A surface that mixes exposed hydrophobic side chains with charges of both signs poses a chemical problem: a binder must cover the former without stranding the latter. The site studied here, formed largely by strands of a bacterial DUF2442 domain-containing protein, was of this kind, and the binder was a nanobody. All structures and binding effects described here came from computation, and none was measured.

The target sequence was: MSISANKPLAKNVKFDTDMMWLELVDGRKLGVPLAYFPRLLNAQLEQCQHYEISGGGSGLHWDELDEDISVEYLLMGIGDRARSYSSSENLAA

The starting nanobody, numbered sequentially along its chain, was: QVQLVESGGGLAKPGGSLRLSCVATGTIGIIYFMGWYRQAPGKDRELVAEISKSGITEYADSVKGRFTISRDDAKNAVYLQMSDLKSEDTAVYYCNIEVAITSGPPILIEPYWGQGTRVTVSS

The nanobody's CDR3 loop lay along a target strand, with backbone hydrogen bonds from Ile107 to target Gly31 and from Ile109 to target Lys29. Both isoleucines, with Tyr32 and Phe33 of CDR1, surrounded target Trp21. Each step mutated the nanobody and was compared with the working design, the best so far.

The first step combined p.Glu98Ser and p.Pro106Ile in CDR3, where the glutamate formed a salt bridge with target Lys29 and the proline touched target Tyr36 and Ile78. The calculation showed essentially no change, and neither mutation was kept. Ser98 lost the bridge while Ile106 additionally reached target Leu30 and Val32, so the effects may have cancelled.

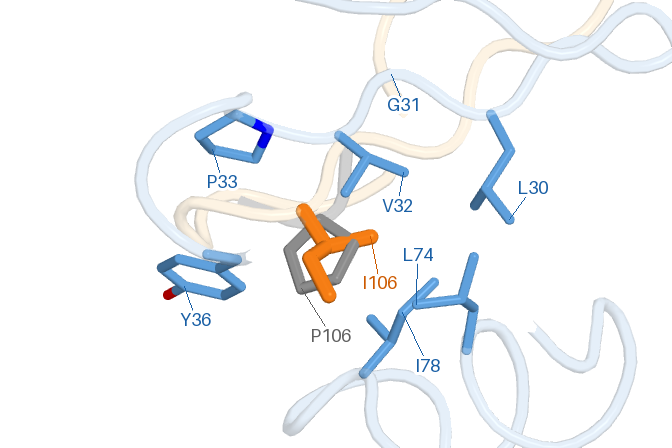
p.Pro106Ile near target Leu30, Val32, Tyr36 and Ile78, with the old side chain gray, the new one orange and target residues blue. Here and below, any dashes link polar atoms that lie close in one sampled model; the description keeps to bonds found in a majority of the models.

Next came p.Pro105Arg and p.Leu108Arg in CDR3. Pro105 had contacted target Pro33 and Tyr36, and Leu108 target Arg28. The predicted effect was positive, and this became the working design. Arg105 kept both neighbours, Arg108 added target Leu30, and Ser54 of CDR2 gained hydrogen bonds to target Asp16 and Thr17. These additions perhaps outweighed the lost salt bridges of binder Glu50 and Glu58.

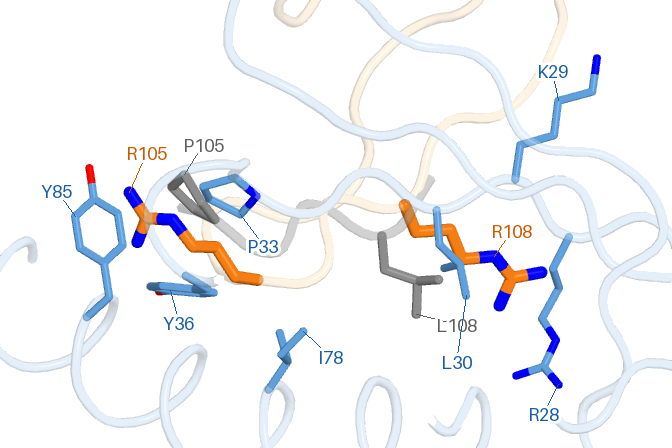
p.Pro105Arg and p.Leu108Arg near target Arg28, Leu30, Pro33 and Tyr36.

Those arginines, lying against target Pro33 and Tyr36 and against Arg28 and Leu30 respectively, were then replaced through p.Arg105Trp and p.Arg108Glu, alongside p.Ser103Val at a CDR3 position without lasting contact. A predicted gain carried all three forward. Trp105 met target Met19, Pro33 and Ala82, while Val103 remained free. Glu108 kept the same neighbours and plausibly suited the positive Arg28 better, although no salt bridge appeared.

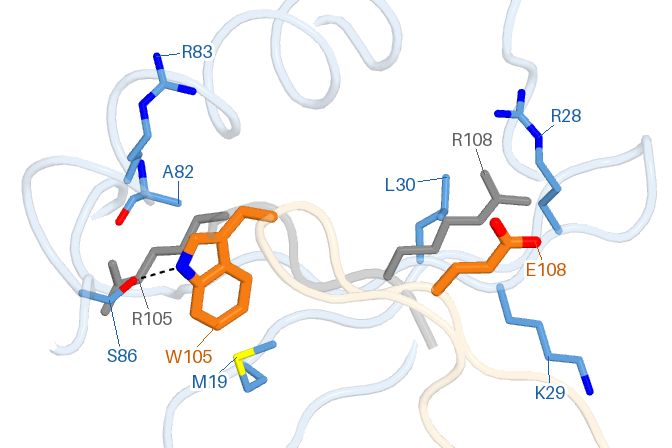
p.Arg105Trp and p.Arg108Glu near target Met19, Arg28, Leu30 and Ala82.

The mutations p.Glu98Gln and p.Ile109Leu altered the salt-bridge partner of target Lys29 and an isoleucine resting against both that lysine and Trp21. The calculation strongly disfavored the pair. Leu109 preserved its contacts, but Gln98 only grazed the lysine, so the missing charge may have mattered, despite the indifferent first step.

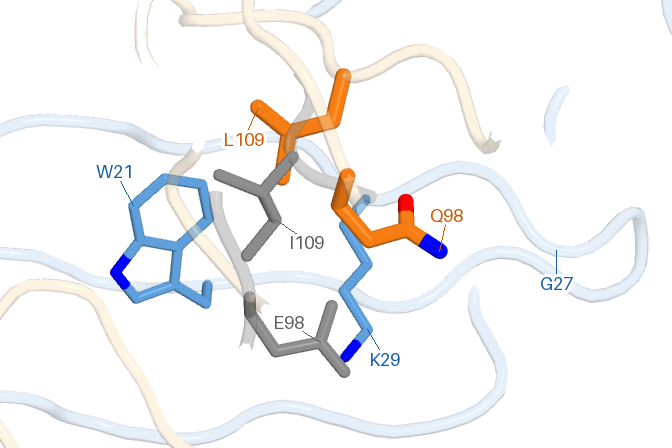
p.Ile109Leu and p.Glu98Gln near target Trp21 and Lys29.

In the following step, p.Tyr32Leu and p.Ile107Glu changed neighbours of target Trp21, and p.Trp105Tyr changed the ring beside target Met19, Pro33 and Ala82. A large predicted loss resulted. Tyr105 shifted toward target Val32 and Tyr36. Leu32 and Glu107 still touched Trp21, but a carboxylate against an indole face was probably a poor substitute for hydrocarbon.

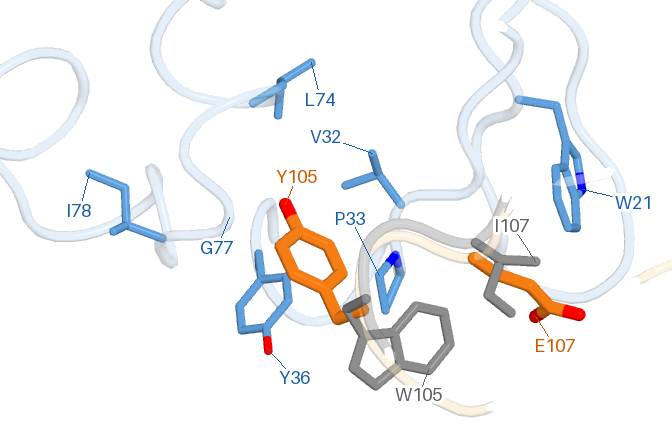
p.Trp105Tyr and p.Ile107Glu near target Trp21, Val32, Pro33 and Tyr36.

Ser52 of CDR2, hydrogen-bonded to target Asp16, underwent p.Ser52Arg together with p.Ile107Phe beside target Trp21. This was expected to hurt considerably. Phe107 added contact with target Met19, whereas Arg52 left the aspartate for the backbone of target Phe15. That brought it close to target Lys14, a likely source of repulsion.

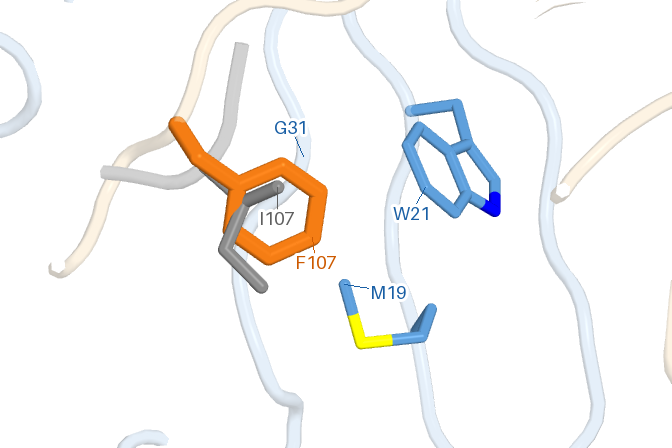
p.Ile107Phe near target Met19, Trp21 and Gly31.

Another step paired p.Phe33Tyr, at a ring touching target Lys14 and Trp21, with p.Pro106Arg, at a proline against target Leu30. The predicted effect was sharply negative. No reliable binding arrangement emerged, so contacts could not explain the result.

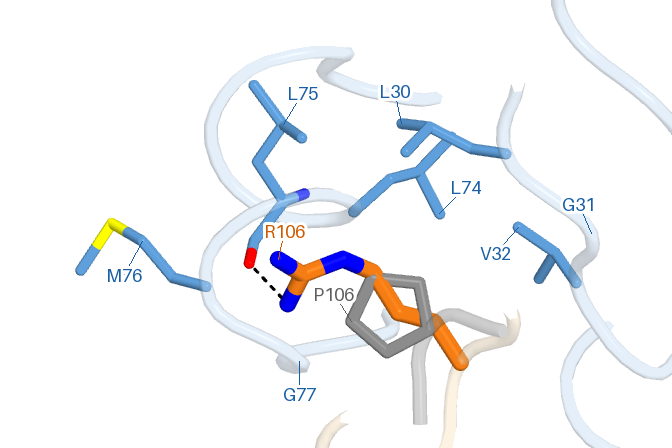
p.Pro106Arg near target Leu30, Val32 and Leu75.

Then p.Ser54Thr added a methyl group to the serine bonded to target Asp16 and Thr17, while p.Trp105Pro removed the indole from target Met19, Pro33 and Ala82. The calculation favored this combination, which became the working design. Thr54 kept the hydrogen bonds and also nestled against both partners. Pro105, the starting residue restored, touched target Pro33 and Ile78, and binder Ile107 reached Met19. A snugger fit in either loop could account for the gain.

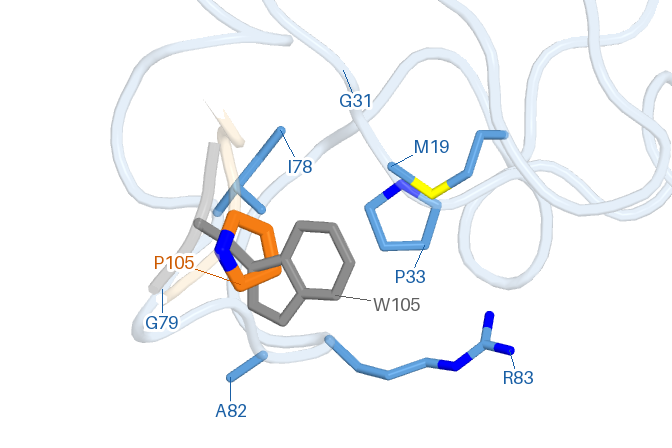
p.Trp105Pro near target Met19, Pro33, Ile78 and Ala82.

The mutations p.Tyr32Glu, p.Thr54Ser and p.Ile101Thr affected, respectively, a ring against target Trp21, the threonine at target Asp16 and Thr17, and a CDR3 residue with no persistent partner. Together they gave a large predicted loss. Ser54 retained only side-chain hydrogen bonds, and Thr101 stayed free. Glu32 remained beside Trp21, where charge presumably served less well than an aromatic ring.

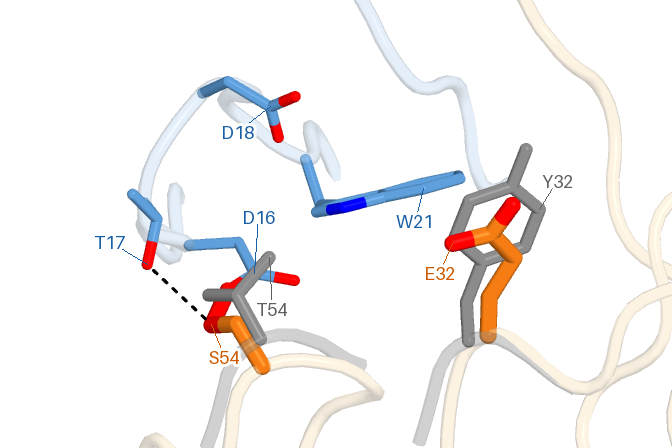
p.Thr54Ser and p.Tyr32Glu near target Asp16, Thr17 and Trp21.

At the unengaged position 101, p.Ile101Thr was next joined to p.Glu108Leu, whose glutamate lay against target Arg28 and Leu30. The pair was expected to hurt substantially. Leu108 touched only Arg28, the nanobody shifted, and CDR2 lost hydrogen bonds to target Asp16. Glu108 may have helped hold the binder in place, although Thr101 could not be excluded as a cause.

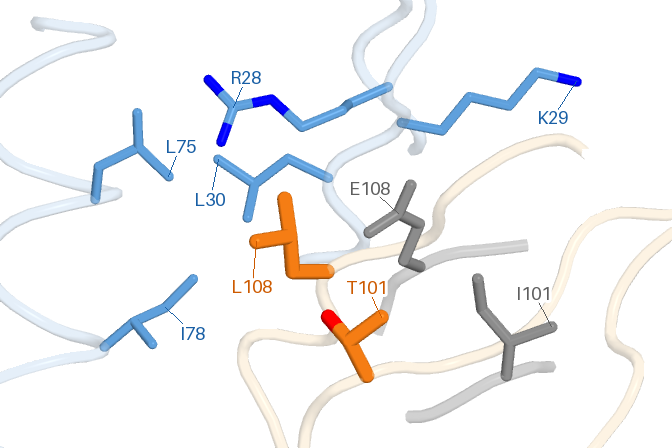
p.Glu108Leu and p.Ile101Thr, with target Arg28 and Leu30.

Both p.Tyr32Glu and p.Ile109Thr replaced neighbours of target Trp21, the isoleucine also flanking target Lys29. The predicted effect was strongly negative. Each new residue still met Trp21, but Thr109 held Lys29 only through the backbone, and binder Glu98 lost its salt bridge. The tryptophan's surroundings had probably become too polar.

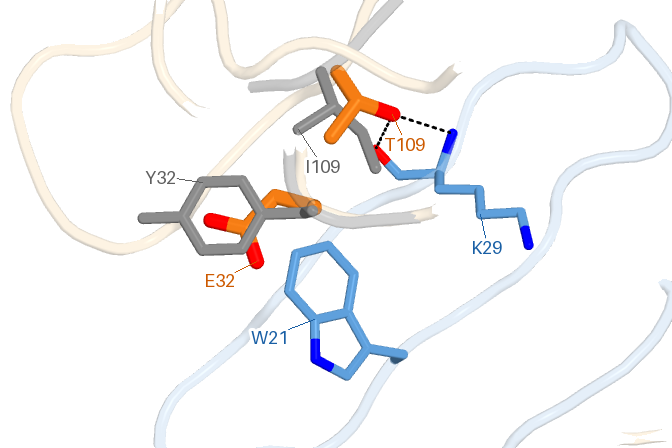
p.Ile109Thr and p.Tyr32Glu near target Trp21 and Lys29, with the old binder laid onto the new pose.

In another pairing, p.Tyr32Glu beside target Trp21 accompanied p.Ile56Val in CDR2, where the isoleucine touched target Asp16, Thr17 and Leu45. A plain predicted loss followed. Glu32 stayed by the tryptophan, while Val56, apparently too short, merely brushed Asp16.

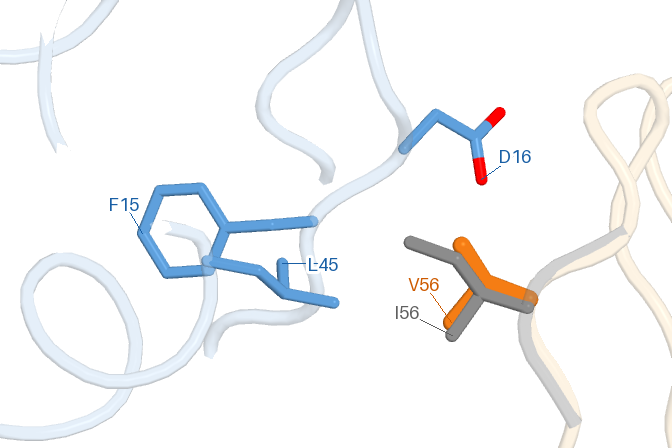
p.Ile56Val near target Asp16 and Leu45, with the old binder laid onto the new pose.

The CDR1 rings against target Trp21, the second also touching target Lys14, were enlarged by p.Tyr32Trp and p.Phe33Tyr. These were heavily disfavored by the calculation. Both kept their partners, but binder Thr54 loosened from target Asp16 and Ile107 from target Met19, hinting that the extra bulk disturbed the fit elsewhere.

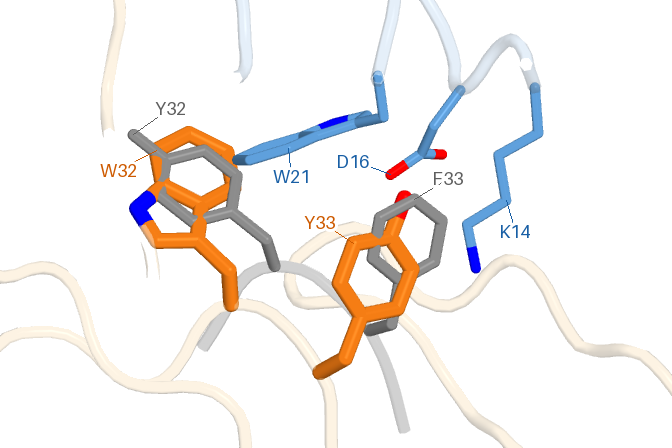
p.Phe33Tyr and p.Tyr32Trp near target Lys14, Asp16 and Trp21.

A further step shortened isoleucines through p.Ile56Val, p.Ile101Thr and p.Ile109Thr. The first had contacted target Asp16, Thr17 and Leu45, the second nothing consistently, and the third target Trp21 and Lys29. The predicted loss was large. Val56 kept only Asp16, and Thr109 kept only Trp21, losing even its backbone bond. Reduced hydrophobic cover was a likely cause.

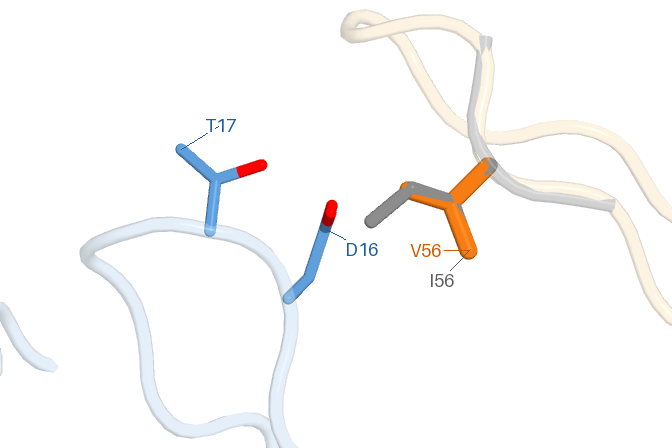
p.Ile56Val near target Asp16 and Thr17, with the old binder laid onto the new pose.

With p.Tyr32Glu and p.Glu98Ala, the ring at target Trp21 and the carboxylate at target Lys29 were removed together. The calculation went strongly against this variant. Glu32 still bordered Trp21 and Ala98 made no lasting contact, so aromatic contact and charge pairing may both have been missed.

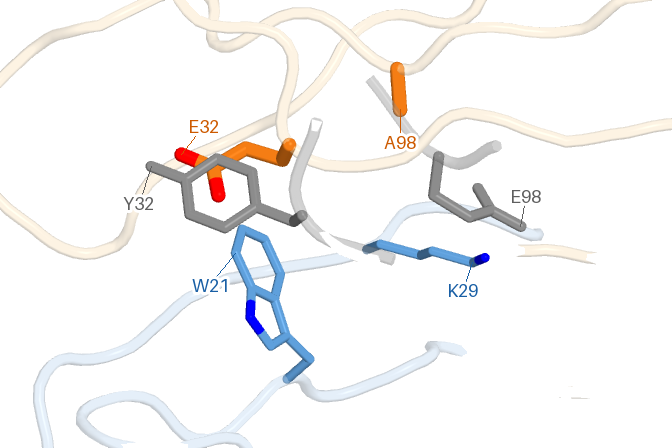
p.Tyr32Glu and p.Glu98Ala near target Trp21 and Lys29.

The polar partners of target Asp16 and Lys29 were next exchanged through p.Ser52Arg and p.Glu98Ile. Their predicted effect was severely negative. The complex could not be modelled with confidence, leaving no contacts to interpret.

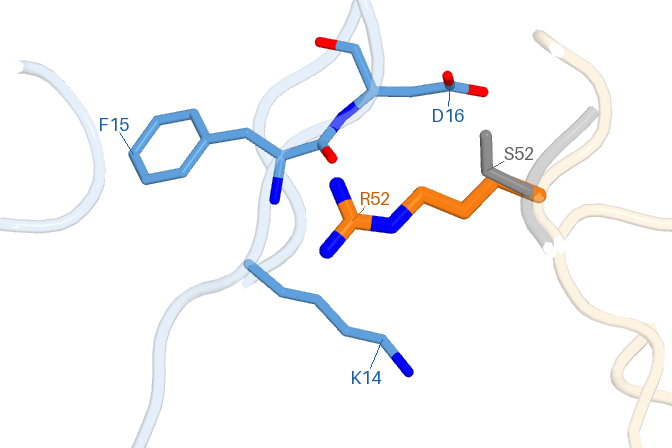
p.Ser52Arg near target Lys14, Phe15 and Asp16, with the variant laid onto the earlier design's pose.

The mutations p.Thr54Ser and p.Ile107Val each trimmed a methyl group, from residues touching target Asp16 and Thr17 and target Met19 and Trp21, respectively. Predicted binding was about unchanged, and the working design stood. Ser54 still bonded to Asp16, and Val107 lost Met19 but retained Trp21 and the backbone bond to target Gly31. The retained contacts were probably the more important ones.

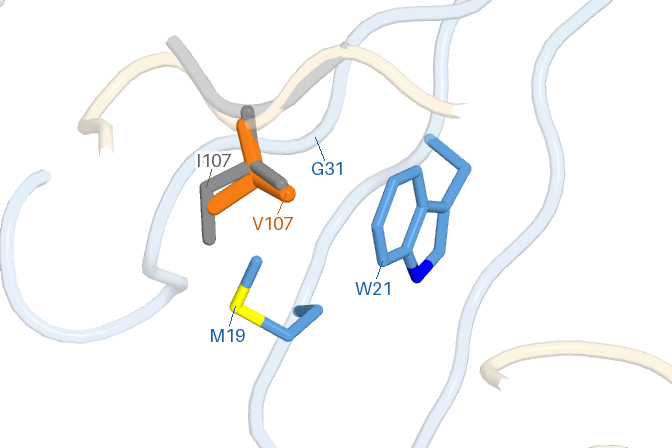
p.Ile107Val near target Met19, Trp21 and Gly31.

Combining p.Tyr32Glu, p.Glu98Ala and p.Ile109Thr changed residues that contacted target Trp21, target Lys29 and both, respectively. This was expected to hurt greatly. The nanobody shifted, Ala98 scarcely reached Lys29, and Thr109 left Trp21 to Glu32 while bonding to the lysine's backbone. New salt bridges from binder Glu50 and Glu58 apparently did not compensate.

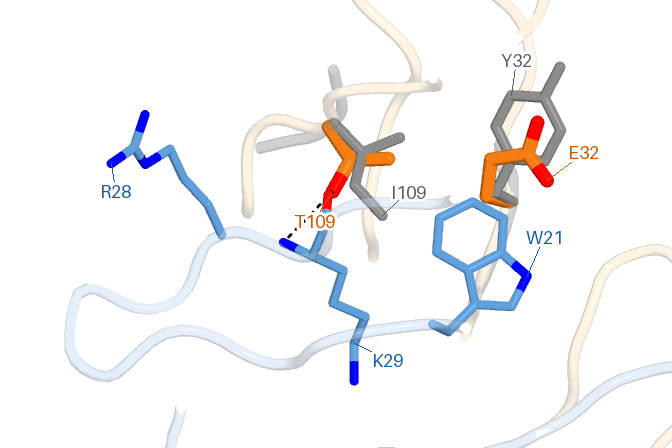
p.Ile109Thr and p.Tyr32Glu near target Trp21, Arg28 and Lys29, with the old binder laid onto the new pose.

The best design overall came from the eighth step and differed from the start by p.Ser54Thr, p.Ser103Val and p.Leu108Glu. Its predicted binding was far better than that of the starting nanobody, and its interface was modelled with moderate confidence.

Its sequence was: QVQLVESGGGLAKPGGSLRLSCVATGTIGIIYFMGWYRQAPGKDRELVAEISKTGITEYADSVKGRFTISRDDAKNAVYLQMSDLKSEDTAVYYCNIEVAITVGPPIEIEPYWGQGTRVTVSS

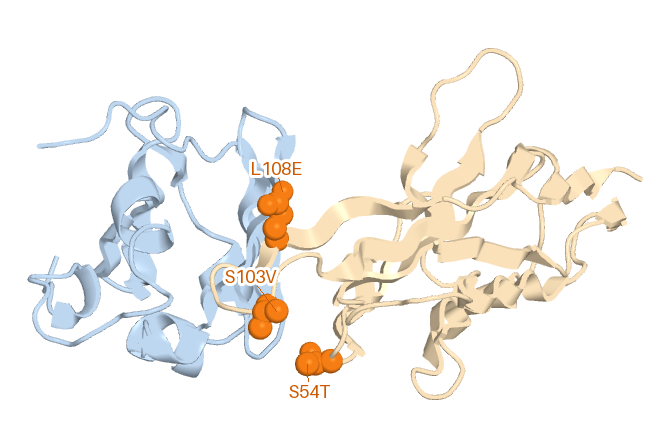
The whole final complex, with the target pale blue, the binder pale orange and side chains differing from the start as orange spheres.

Because mutations always came in groups, preferences at single positions remained inferences. The predictions favored a CDR3 paired by its backbone to target Lys29 and Gly31, with target Trp21 enclosed by binder Tyr32, Phe33, Ile109 and an aliphatic residue at 107. They favored binder Glu98 opposite target Lys29, Glu108 beside target Arg28 and Leu30, and prolines at 105 and 106 against the hydrophobic patch around target Ile78. In CDR2, they preferred small hydroxyl residues at 52 and 54 for target Asp16 and Thr17, with Ile56 reaching target Leu45. The variants they disfavored placed charged or polar residues around Trp21, enlarged the CDR1 rings, shortened Ile56, or introduced arginine at binder position 52 or 106.